The target is a putative ubiquitin-like protein from a eukaryote.

Target sequence: MDKSNQKKYKRKSRTRSRNEEKFGPAKKLEQKGPEKLQGVSSYNPVMIEVIVNDRMGKKERIKCLPTDTIGIFKKLIQAKTGTRSEKIKLQKWHQVFKDHITLEDYEIHDGMSLEMYYN

Starting minibinder sequence: MLTKEEREIRIEILEEALERIEKLEGEAREMLDIRAKAMIALLKEGDDEEFEEVKKKFMEIFEKVEKENQ

Computed backbone of the complex, before any changes:
Amino acid sequence: MDKSNQKKYKRKSRTRSRNEEKFGPAKKLEQKGPEKLQGVSSYNPVMIEVIVNDRMGKKERIKCLPTDTIGIFKKLIQAKTGTRSEKIKLQKWHQVFKDHITLEDYEIHDGMSLEMYYN
Amino acid sequence: MLTKEEREIRIEILEEALERIEKLEGEAREMLDIRAKAMIALLKEGDDEEFEEVKKKFMEIFEKVEKENQ
């Protein structure tokens, strides 16, 4: 059966039929050096994945940036799981994470697992 | 500080971006998807400073990914 949005390859087929001309956001693609090779992508943001465990043993993998604050990270959790960010408390062992501090300042790295509690 | 109307306009723009994000492939699609949704939540909660910070990195990533999909 066609799931939500019908076909995954044509999620918005009827949206396409409207044929809206994008008039305002003419973001022009600046001509910059092609990423012609391995060079450690001079300004590619480093994406990491942090694991969040709830008390039910369910794990969620959240794609994020090391520079995200804990507060932003909670909103990413909310976007993926529906859990209200304001009700989320994150910690690891004895350390309860504060909203205004970044993941990298807490030394939270790719693949690290955090514990999630509800308030 | 944004007005209610200004927030609604930005939310509409983000909802349109979500449709374009749905057409992307790979891990960047999920990352952009949840970040755009978080940005909408920030706007609805009036967290304008955090919204602008997240927006900068979101735009940087989104433009790069869309270019590569061309």
């Amino acid at each position: 059966m066609d799931k939500s949005n019908q076909k995954k390859y044509k999620r918005k087929s009827r949206t396409r039929s409207r044929n809206e001309e994008k008039f305002g956001p003419a973001k022009k693609l600046e001509q910059k050096g092609p990423e012609k090779l391995q060079g450690v992508s001079s300004y590619n943001p480093v994406m990491i994945e942090v694991i969040v465990n709830d008390r039910m043993g369910k794990k969620e993998r959240i794609k994020c940036l090391p520079t995200d604050t804990i507060g932003i990270f909670k909103k990413l959790i909310q976007a993926k799981t529906g859990t209200r960010s304001e009700k989320i408390k994150l910690q690891k062992w004895h350390q309860v994470f504060k909203d205004h501090i970044t993941l990298e300042d807490y030394e939270i790295h790719d693949g690290m697992s955090l514990e999630m509690y509800y308030n | 500080m944004l007005t209610k109307e200004e927030r609604e306009i930005r939310i509409e723009i983000l909802e349109e971006a979500l449709e374009r994000i749905e057409k992307l492939e790979g891990e960047a699609r999920e990352m952009l998807d949840i970040r755009a949704k978080a940005m909408i939540a920030l706007l609805k909660e009036g967290d304008d400073e955090e919204f602008e910070e997240v927006k900068k990195k979101f735009m940087e990533i989104f433009e790069k990914v869309e270019k590569e999909n061309q």

Every structure and binding outcome described here is a computed prediction, with no measurement behind it.

What does I34V do to the starting design, our first template? Ile34 sits in the binder's second helix and packs against Leu76, Ala79 and Lys80 on a helix of the target.

Prediction: Binding is much weaker, and the candidate cannot be placed on the target with confidence. Valine is just one carbon smaller than isoleucine, which suggests that this patch needs the longer side chain to fill it.

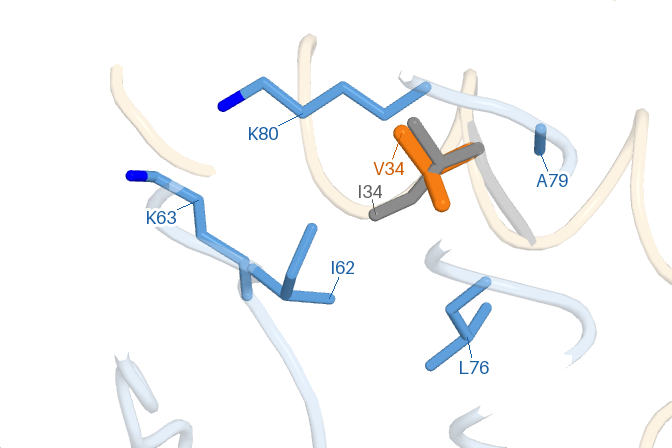
I34V overlaid on the template's pose, with the old side chain in gray, the new one in orange, and target residues, including Leu76, Ala79 and Lys80, in blue. Throughout, dashed lines are the polar contacts of just the one model drawn; a bond that most other predictions lack is treated as absent in the text.

How does R20W fare? Arg20 belongs to the binder's first helix and makes no lasting contact with the target.

Prediction: The candidate scores far below the template, and no reliable binding pose emerges. The contacts do not explain this, though trading a flexible, charged side chain for a bulky ring might disturb the binder's own structure.

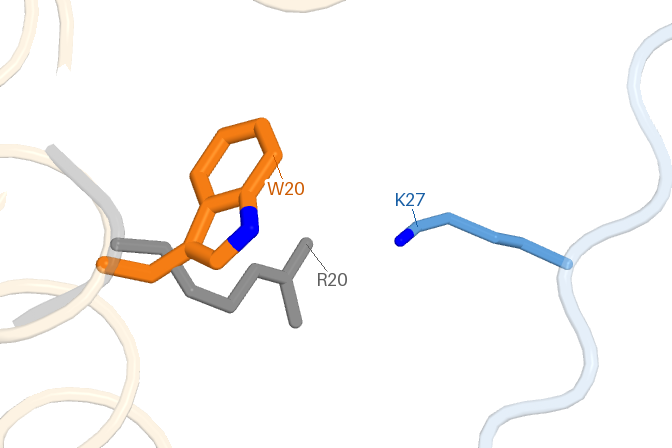
R20W overlaid on the template's pose, with the target's Lys27.

What happens with E30G? Glu30, in the binder's second helix, forms a salt bridge with the target's Lys80.

Prediction: The mutation is predicted to weaken binding greatly, leaving the binder's position uncertain. Glycine has no side chain to pair with the lysine, and its flexible backbone tends to destabilize helices. Either effect could be responsible.

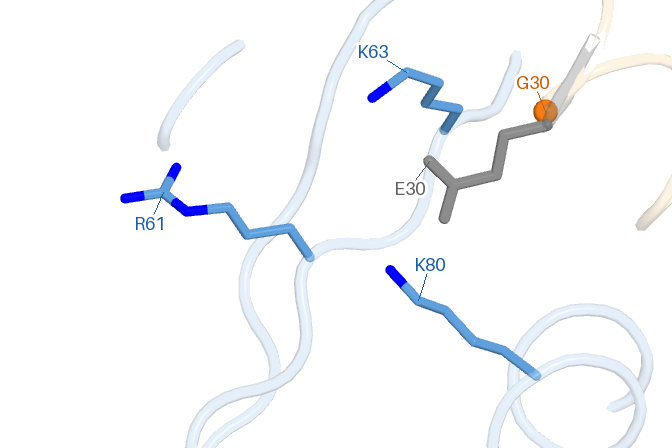
E30G on the template's pose, alongside target residues Arg61, Lys63 and Lys80.

And E27W, one turn earlier in the same helix? The binder's Glu27 rests against Lys63, on a strand of the target.

Prediction: Binding is sharply reduced, with no trustworthy model of the complex. A negative side chain is a natural neighbor for lysine, and tryptophan may fit poorly here because it removes that charge while adding a large, rigid ring.

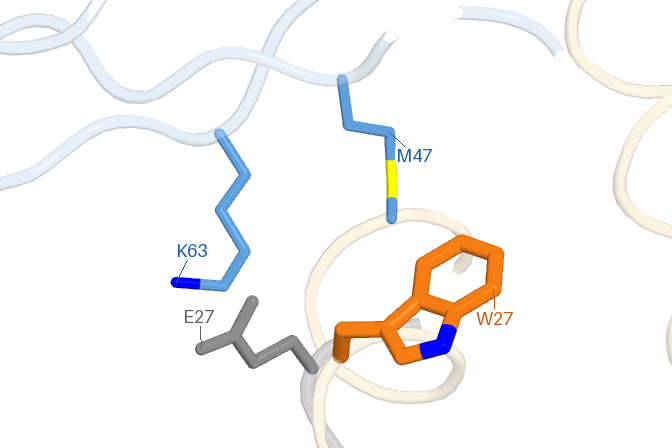
E27W laid over the template's pose, near the target's Met47 and Lys63.

What is the effect of E22W? Glu22 lies in the binder's first helix and has no consistent partner on the target.

Prediction: The candidate scores above the template and takes its place, so Trp22 is carried forward. The tryptophan finds no consistent partner either. The binder shifts on the target, and its Arg35 loses contact with the target's Leu76. Nothing in these contacts accounts for the gain, which may be indirect.

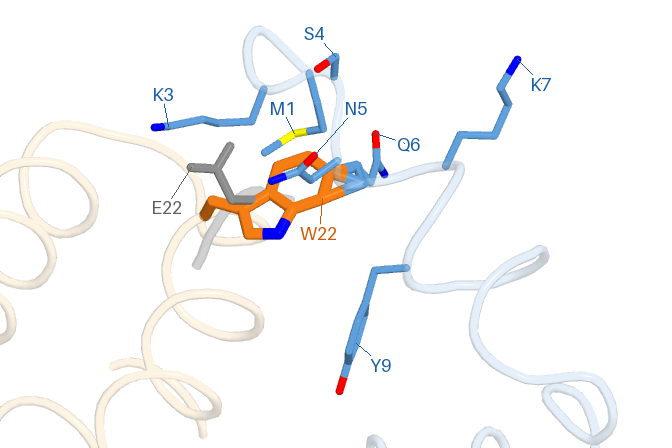
E22W with residues from the start of the target chain, including Met1, Lys3, Gln6 and Tyr9.

What comes of E50D? In the current template, Glu50 of the binder's third helix makes a hydrogen bond to Thr69 in a target loop and packs against the target's Ile72.

Prediction: Binding is much weaker. Asp50 still touches Ile72, but the hydrogen bond is gone. The binder also moves, so that its Ile34 leaves the target's Ala79 and Lys80, and its Lys37 leaves Ala79. Aspartate keeps the charge but is one carbon shorter, so reach is the likely problem, with consequences that extend to the neighboring helix.

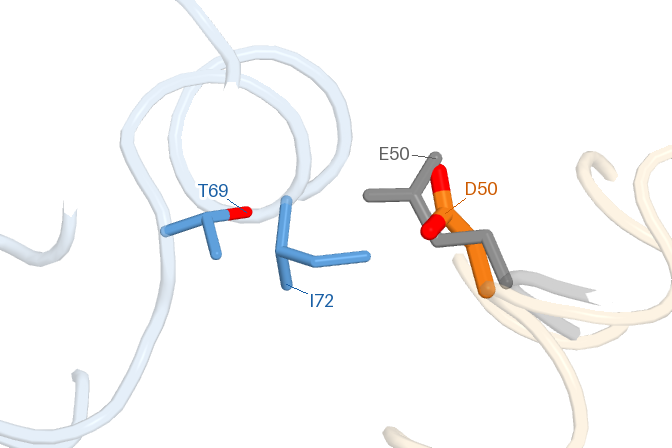
E50D beside the target's Thr69 and Ile72.

What about E52F, two residues along? The binder's Glu52 is also in the third helix but does not steadily touch the target.

Prediction: The candidate falls far below the template, and its placement is unreliable. No direct contact explains the drop. An exposed hydrophobic ring, or the loss of a charge, may affect how the binder's helices hold together.

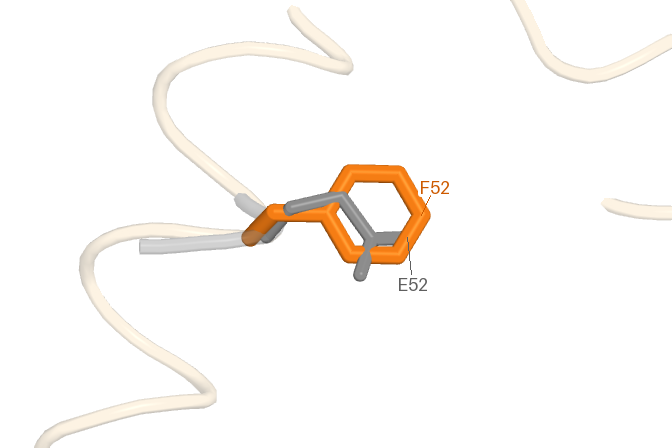
E52F overlaid on the template's pose, with no target residue near enough to draw.

How does the interface respond to L42F? Leu42, late in the binder's second helix, packs against Ile72 and Lys75 of the target's helix.

Prediction: Binding is greatly reduced, and the model settles on no convincing pose. Both side chains are hydrophobic, so shape probably matters here. A larger, flat phenyl ring may not fit the space that the branched leucine occupies.

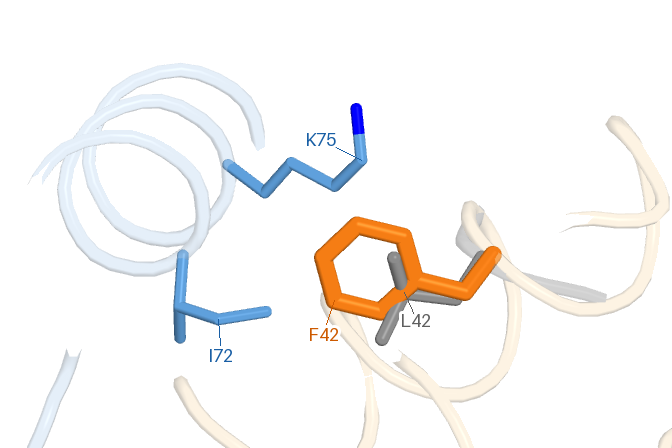
L42F on the template's pose, next to target residues Ile72 and Lys75.

What does E50T do? It replaces the binder glutamate that hydrogen-bonds to the target's Thr69 and leans on Ile72.

Prediction: The mutation is predicted to weaken binding, though less severely than E50D. Thr50 keeps the Ile72 contact and loses the hydrogen bond. As the pose shifts, the binder's Ile34 again parts from Ala79 and Lys80, and its Lys37 from Ala79. This time the binder's Ile61 and Val65 pick up the target's Pro45 and Tyr43, respectively, which may soften the loss. Both replacements are shorter than glutamate, supporting the idea that this position needs length to reach Thr69.

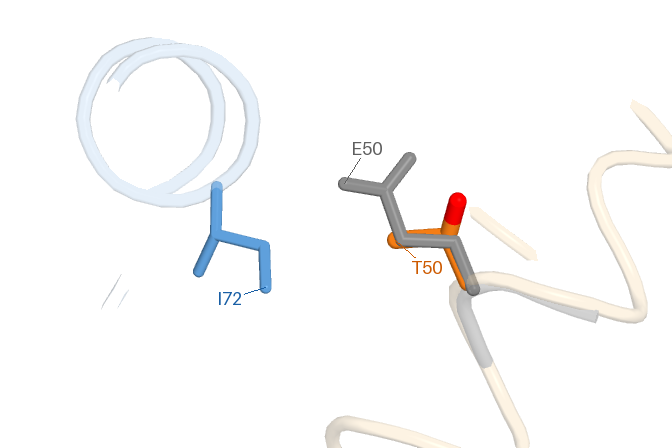
E50T with the target's Ile72, the old binder overlaid on the new pose.

How does M31F compare with the template? Met31, in the binder's second helix, currently packs against Met47 in a target loop and Lys63 on the nearby strand.

Prediction: Binding is much stronger, and this candidate, carrying E22W/M31F, becomes the template. With a shift in pose, Phe31 keeps Met47 and Lys63 and also lies against the target's Cys64 and Leu65. Methionine, cysteine, leucine and the carbon stem of a lysine make a largely nonpolar surface, which a broad, rigid ring probably covers better than a thin, flexible chain.

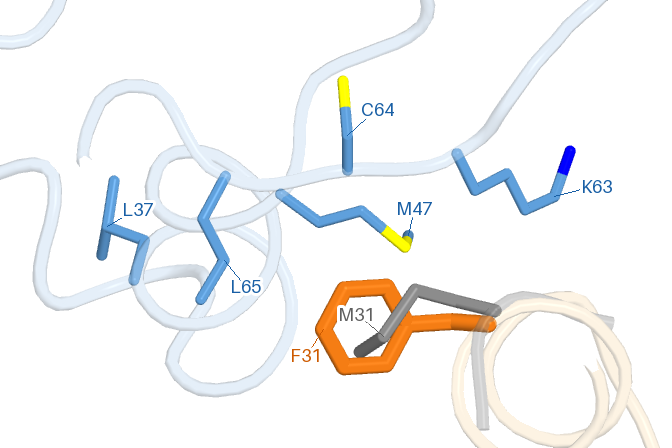
M31F among the target's Leu37, Met47, Lys63, Cys64 and Leu65.

What happens when I34T is made in this template? The binder's Ile34 still sits against Leu76, Ala79 and Lys80 of the target.

Prediction: The candidate scores far below the template. Thr34 holds on to Ala79 and Lys80 but no longer reaches Leu76. The pose changes, and a new hydrogen bond from the binder's Lys57 to the target's Thr67 does not make up the difference. Threonine adds polarity, but the nonpolar valine also fares badly here, so their shared lack of length is the simpler explanation.

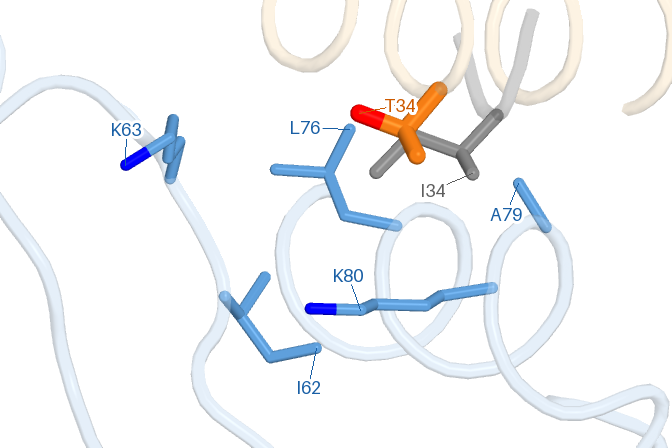
I34T with target residues Ile62, Lys63, Leu76, Ala79 and Lys80.

What does A41I change? Ala41 is a small residue in the binder's second helix that touches the target's Lys75.

Prediction: Binding is essentially unchanged, so the template keeps its alanine. Ile41 contacts Gln78 and Ala79 as well as Lys75, but the binder shifts. Its Ile34 loses Ala79, and its Glu50 loses the hydrogen bond to Thr69. There seems to be room for a larger side chain, with the local gain offset by losses elsewhere.

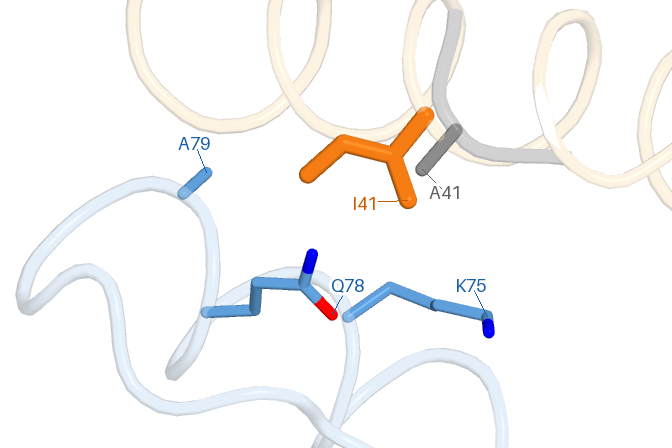
A41I alongside Lys75, Gln78 and Ala79 of the target.

What is the result of R35K? Arg35, in the binder's second helix, packs against the target's Leu65 and forms a salt bridge with Asp68 in the same loop.

Prediction: Binding is far weaker, and the complex cannot be modelled with confidence. Lysine keeps the positive charge, so charge alone appears insufficient. Arginine is longer and ends in a flat group that can donate several hydrogen bonds, which may let it lie against the leucine while engaging the aspartate.

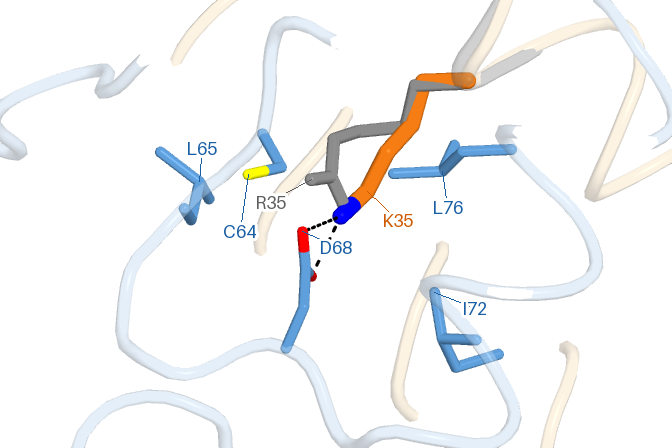
R35K with the target's Cys64, Leu65, Asp68, Ile72 and Leu76.

How does F31D fare? The binder's Phe31 covers Met47, Lys63, Cys64 and Leu65 on the target.

Prediction: The mutation is predicted to weaken binding drastically, and no dependable pose is found. Although Lys63 might look like a partner for an acid, aspartate would cover little of this surface and bring a charge into mostly nonpolar surroundings.

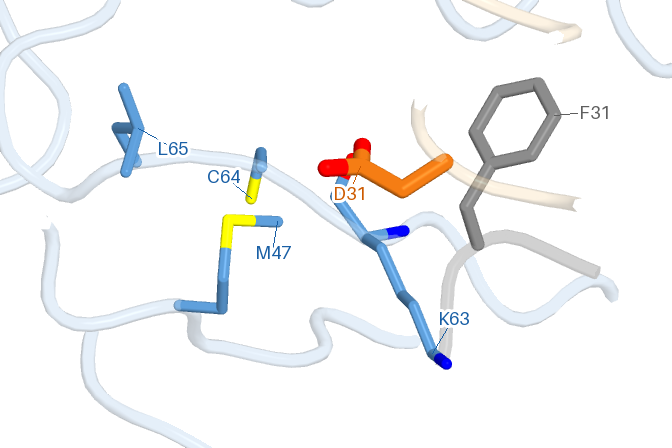
F31D near target residues Met47, Lys63, Cys64 and Leu65.

And F31E? This puts a longer acid in place of the same binder ring, which packs on the target's Met47 and the stretch from Lys63 to Leu65.

Prediction: The candidate ranks far below the template, again without a well-defined pose. The extra carbon brings no rescue. Since methionine is of similar length and supports a modelled complex, the charge is the likelier difficulty.

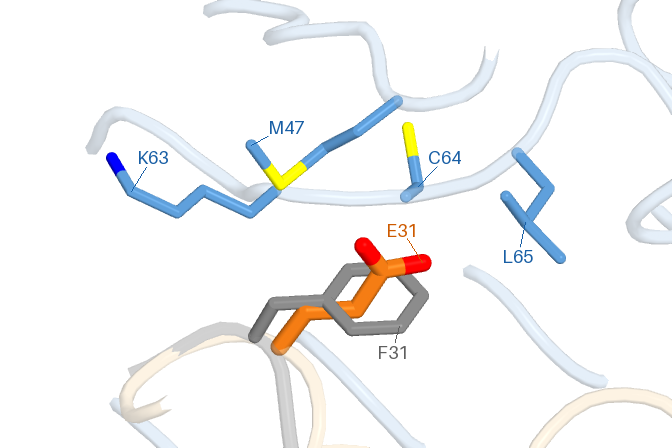
F31E overlaid on the template's pose, with the target's Met47, Lys63, Cys64 and Leu65.

What about F31H? Here a different aromatic ring replaces the binder's Phe31 over the target's Met47, Lys63, Cys64 and Leu65.

Prediction: Binding is strongly reduced. His31 retains Met47, Lys63 and Cys64 but loses Leu65, and the interface rearranges. The binder gains packing from Ala28 to Met47 and from Arg35 to Leu76, plus a salt bridge from its Asp47 to the target's Lys75. Meanwhile its Glu27 leaves Lys63, its Ile34 leaves Ala79, and its Glu30 loses the salt bridge with Lys80. Histidine is smaller and more polar than phenylalanine. Taken together, the variants at position 31 suggest that nonpolar character comes first, with a broad ring adding to it.

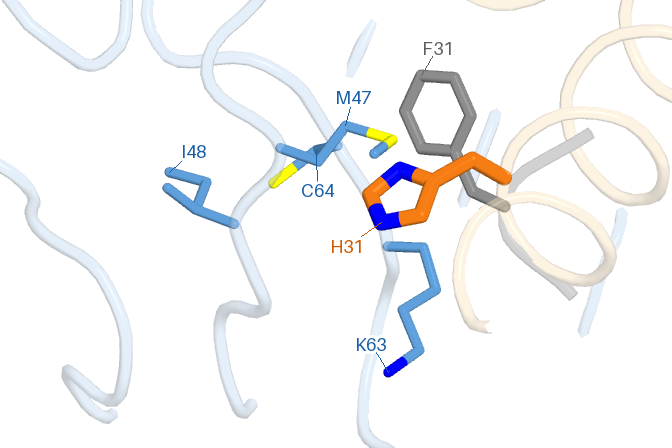
F31H with the target's Met47, Ile48, Lys63 and Cys64, the old binder laid over the new pose.

What does the charge reversal E12K do? Glu12 is in the binder's first helix, with no persistent contact to the target.

Prediction: Binding stays about the same, and the mutation is not kept. The pose shifts, but Lys12 also remains clear of the target. Both residues are long, water-loving and comfortable in helices, which probably makes them interchangeable here.

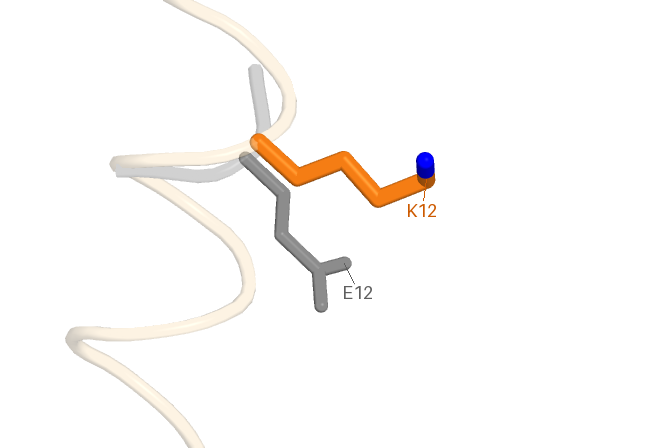
E12K, with no target residue close enough to be shown.

What is the effect of N69A? Asn69 lies at the far end of the binder's third helix and has no regular target partner.

Prediction: The candidate scores about level with the template, which stays as it is. The binder's placement changes, but Ala69 forms no steady contact either. A side chain this close to the end of the chain probably contributes little to the interface.

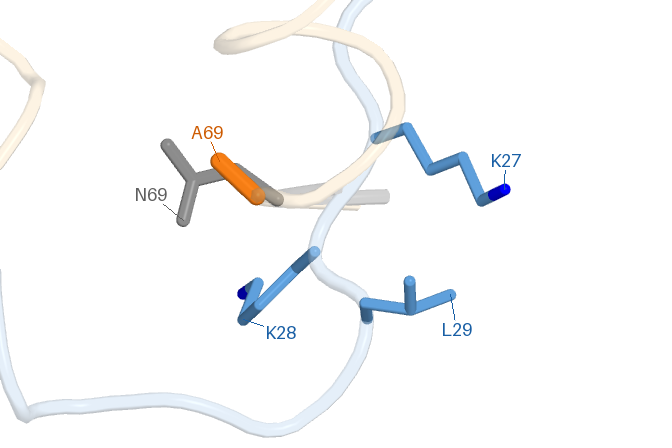
N69A with target residues Lys27, Lys28 and Leu29, the old binder overlaid on the new pose.

The best design overall is E22W/M31F. Its interface is modelled with confidence, and its predicted binding is much stronger than that of the starting design.

Final sequence: MLTKEEREIRIEILEEALERIWKLEGEAREFLDIRAKAMIALLKEGDDEEFEEVKKKFMEIFEKVEKENQ

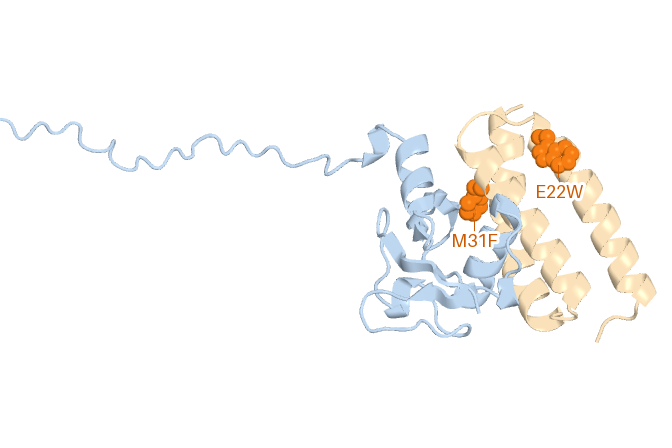
The final complex, with the target in pale blue, the binder in pale orange, and the side chains that differ from the start as orange spheres.

So what does this target want from a binder? The predictions favor closely fitted nonpolar side chains along the binder's second helix. Position 31 does best with phenylalanine, spread over the target's Met47, Lys63, Cys64 and Leu65. Position 34 favors isoleucine against Leu76, Ala79 and Lys80, and position 42 favors leucine against Ile72 and Lys75, while position 41 accepts alanine or isoleucine. From the third helix, Val54 adds packing on the target's Ile72, and Lys57 and Ile61 on Leu65, though these positions are untested.

Around that core, the predictions favor long, charged side chains on the binder: Glu27 beside the target's Lys63, Glu30 pairing with Lys63 and Lys80, Arg35 pairing with Asp68, and Glu50 reaching Thr69. The binder's Glu45, also untested, pairs with Lys75 but lies near the like-charged Glu86.

The changes to avoid, by these predictions, are acids or histidine at 31, shorter side chains at 34 or 50, lysine at 35, glycine at 30, and bulky rings at 27 or 42. Away from the interface, the mutations at 12 and 69 are tolerated, but aromatic residues need judging one site at a time: tryptophan at 22 improves predicted binding, whereas tryptophan at 20 and phenylalanine at 52 sharply reduce it.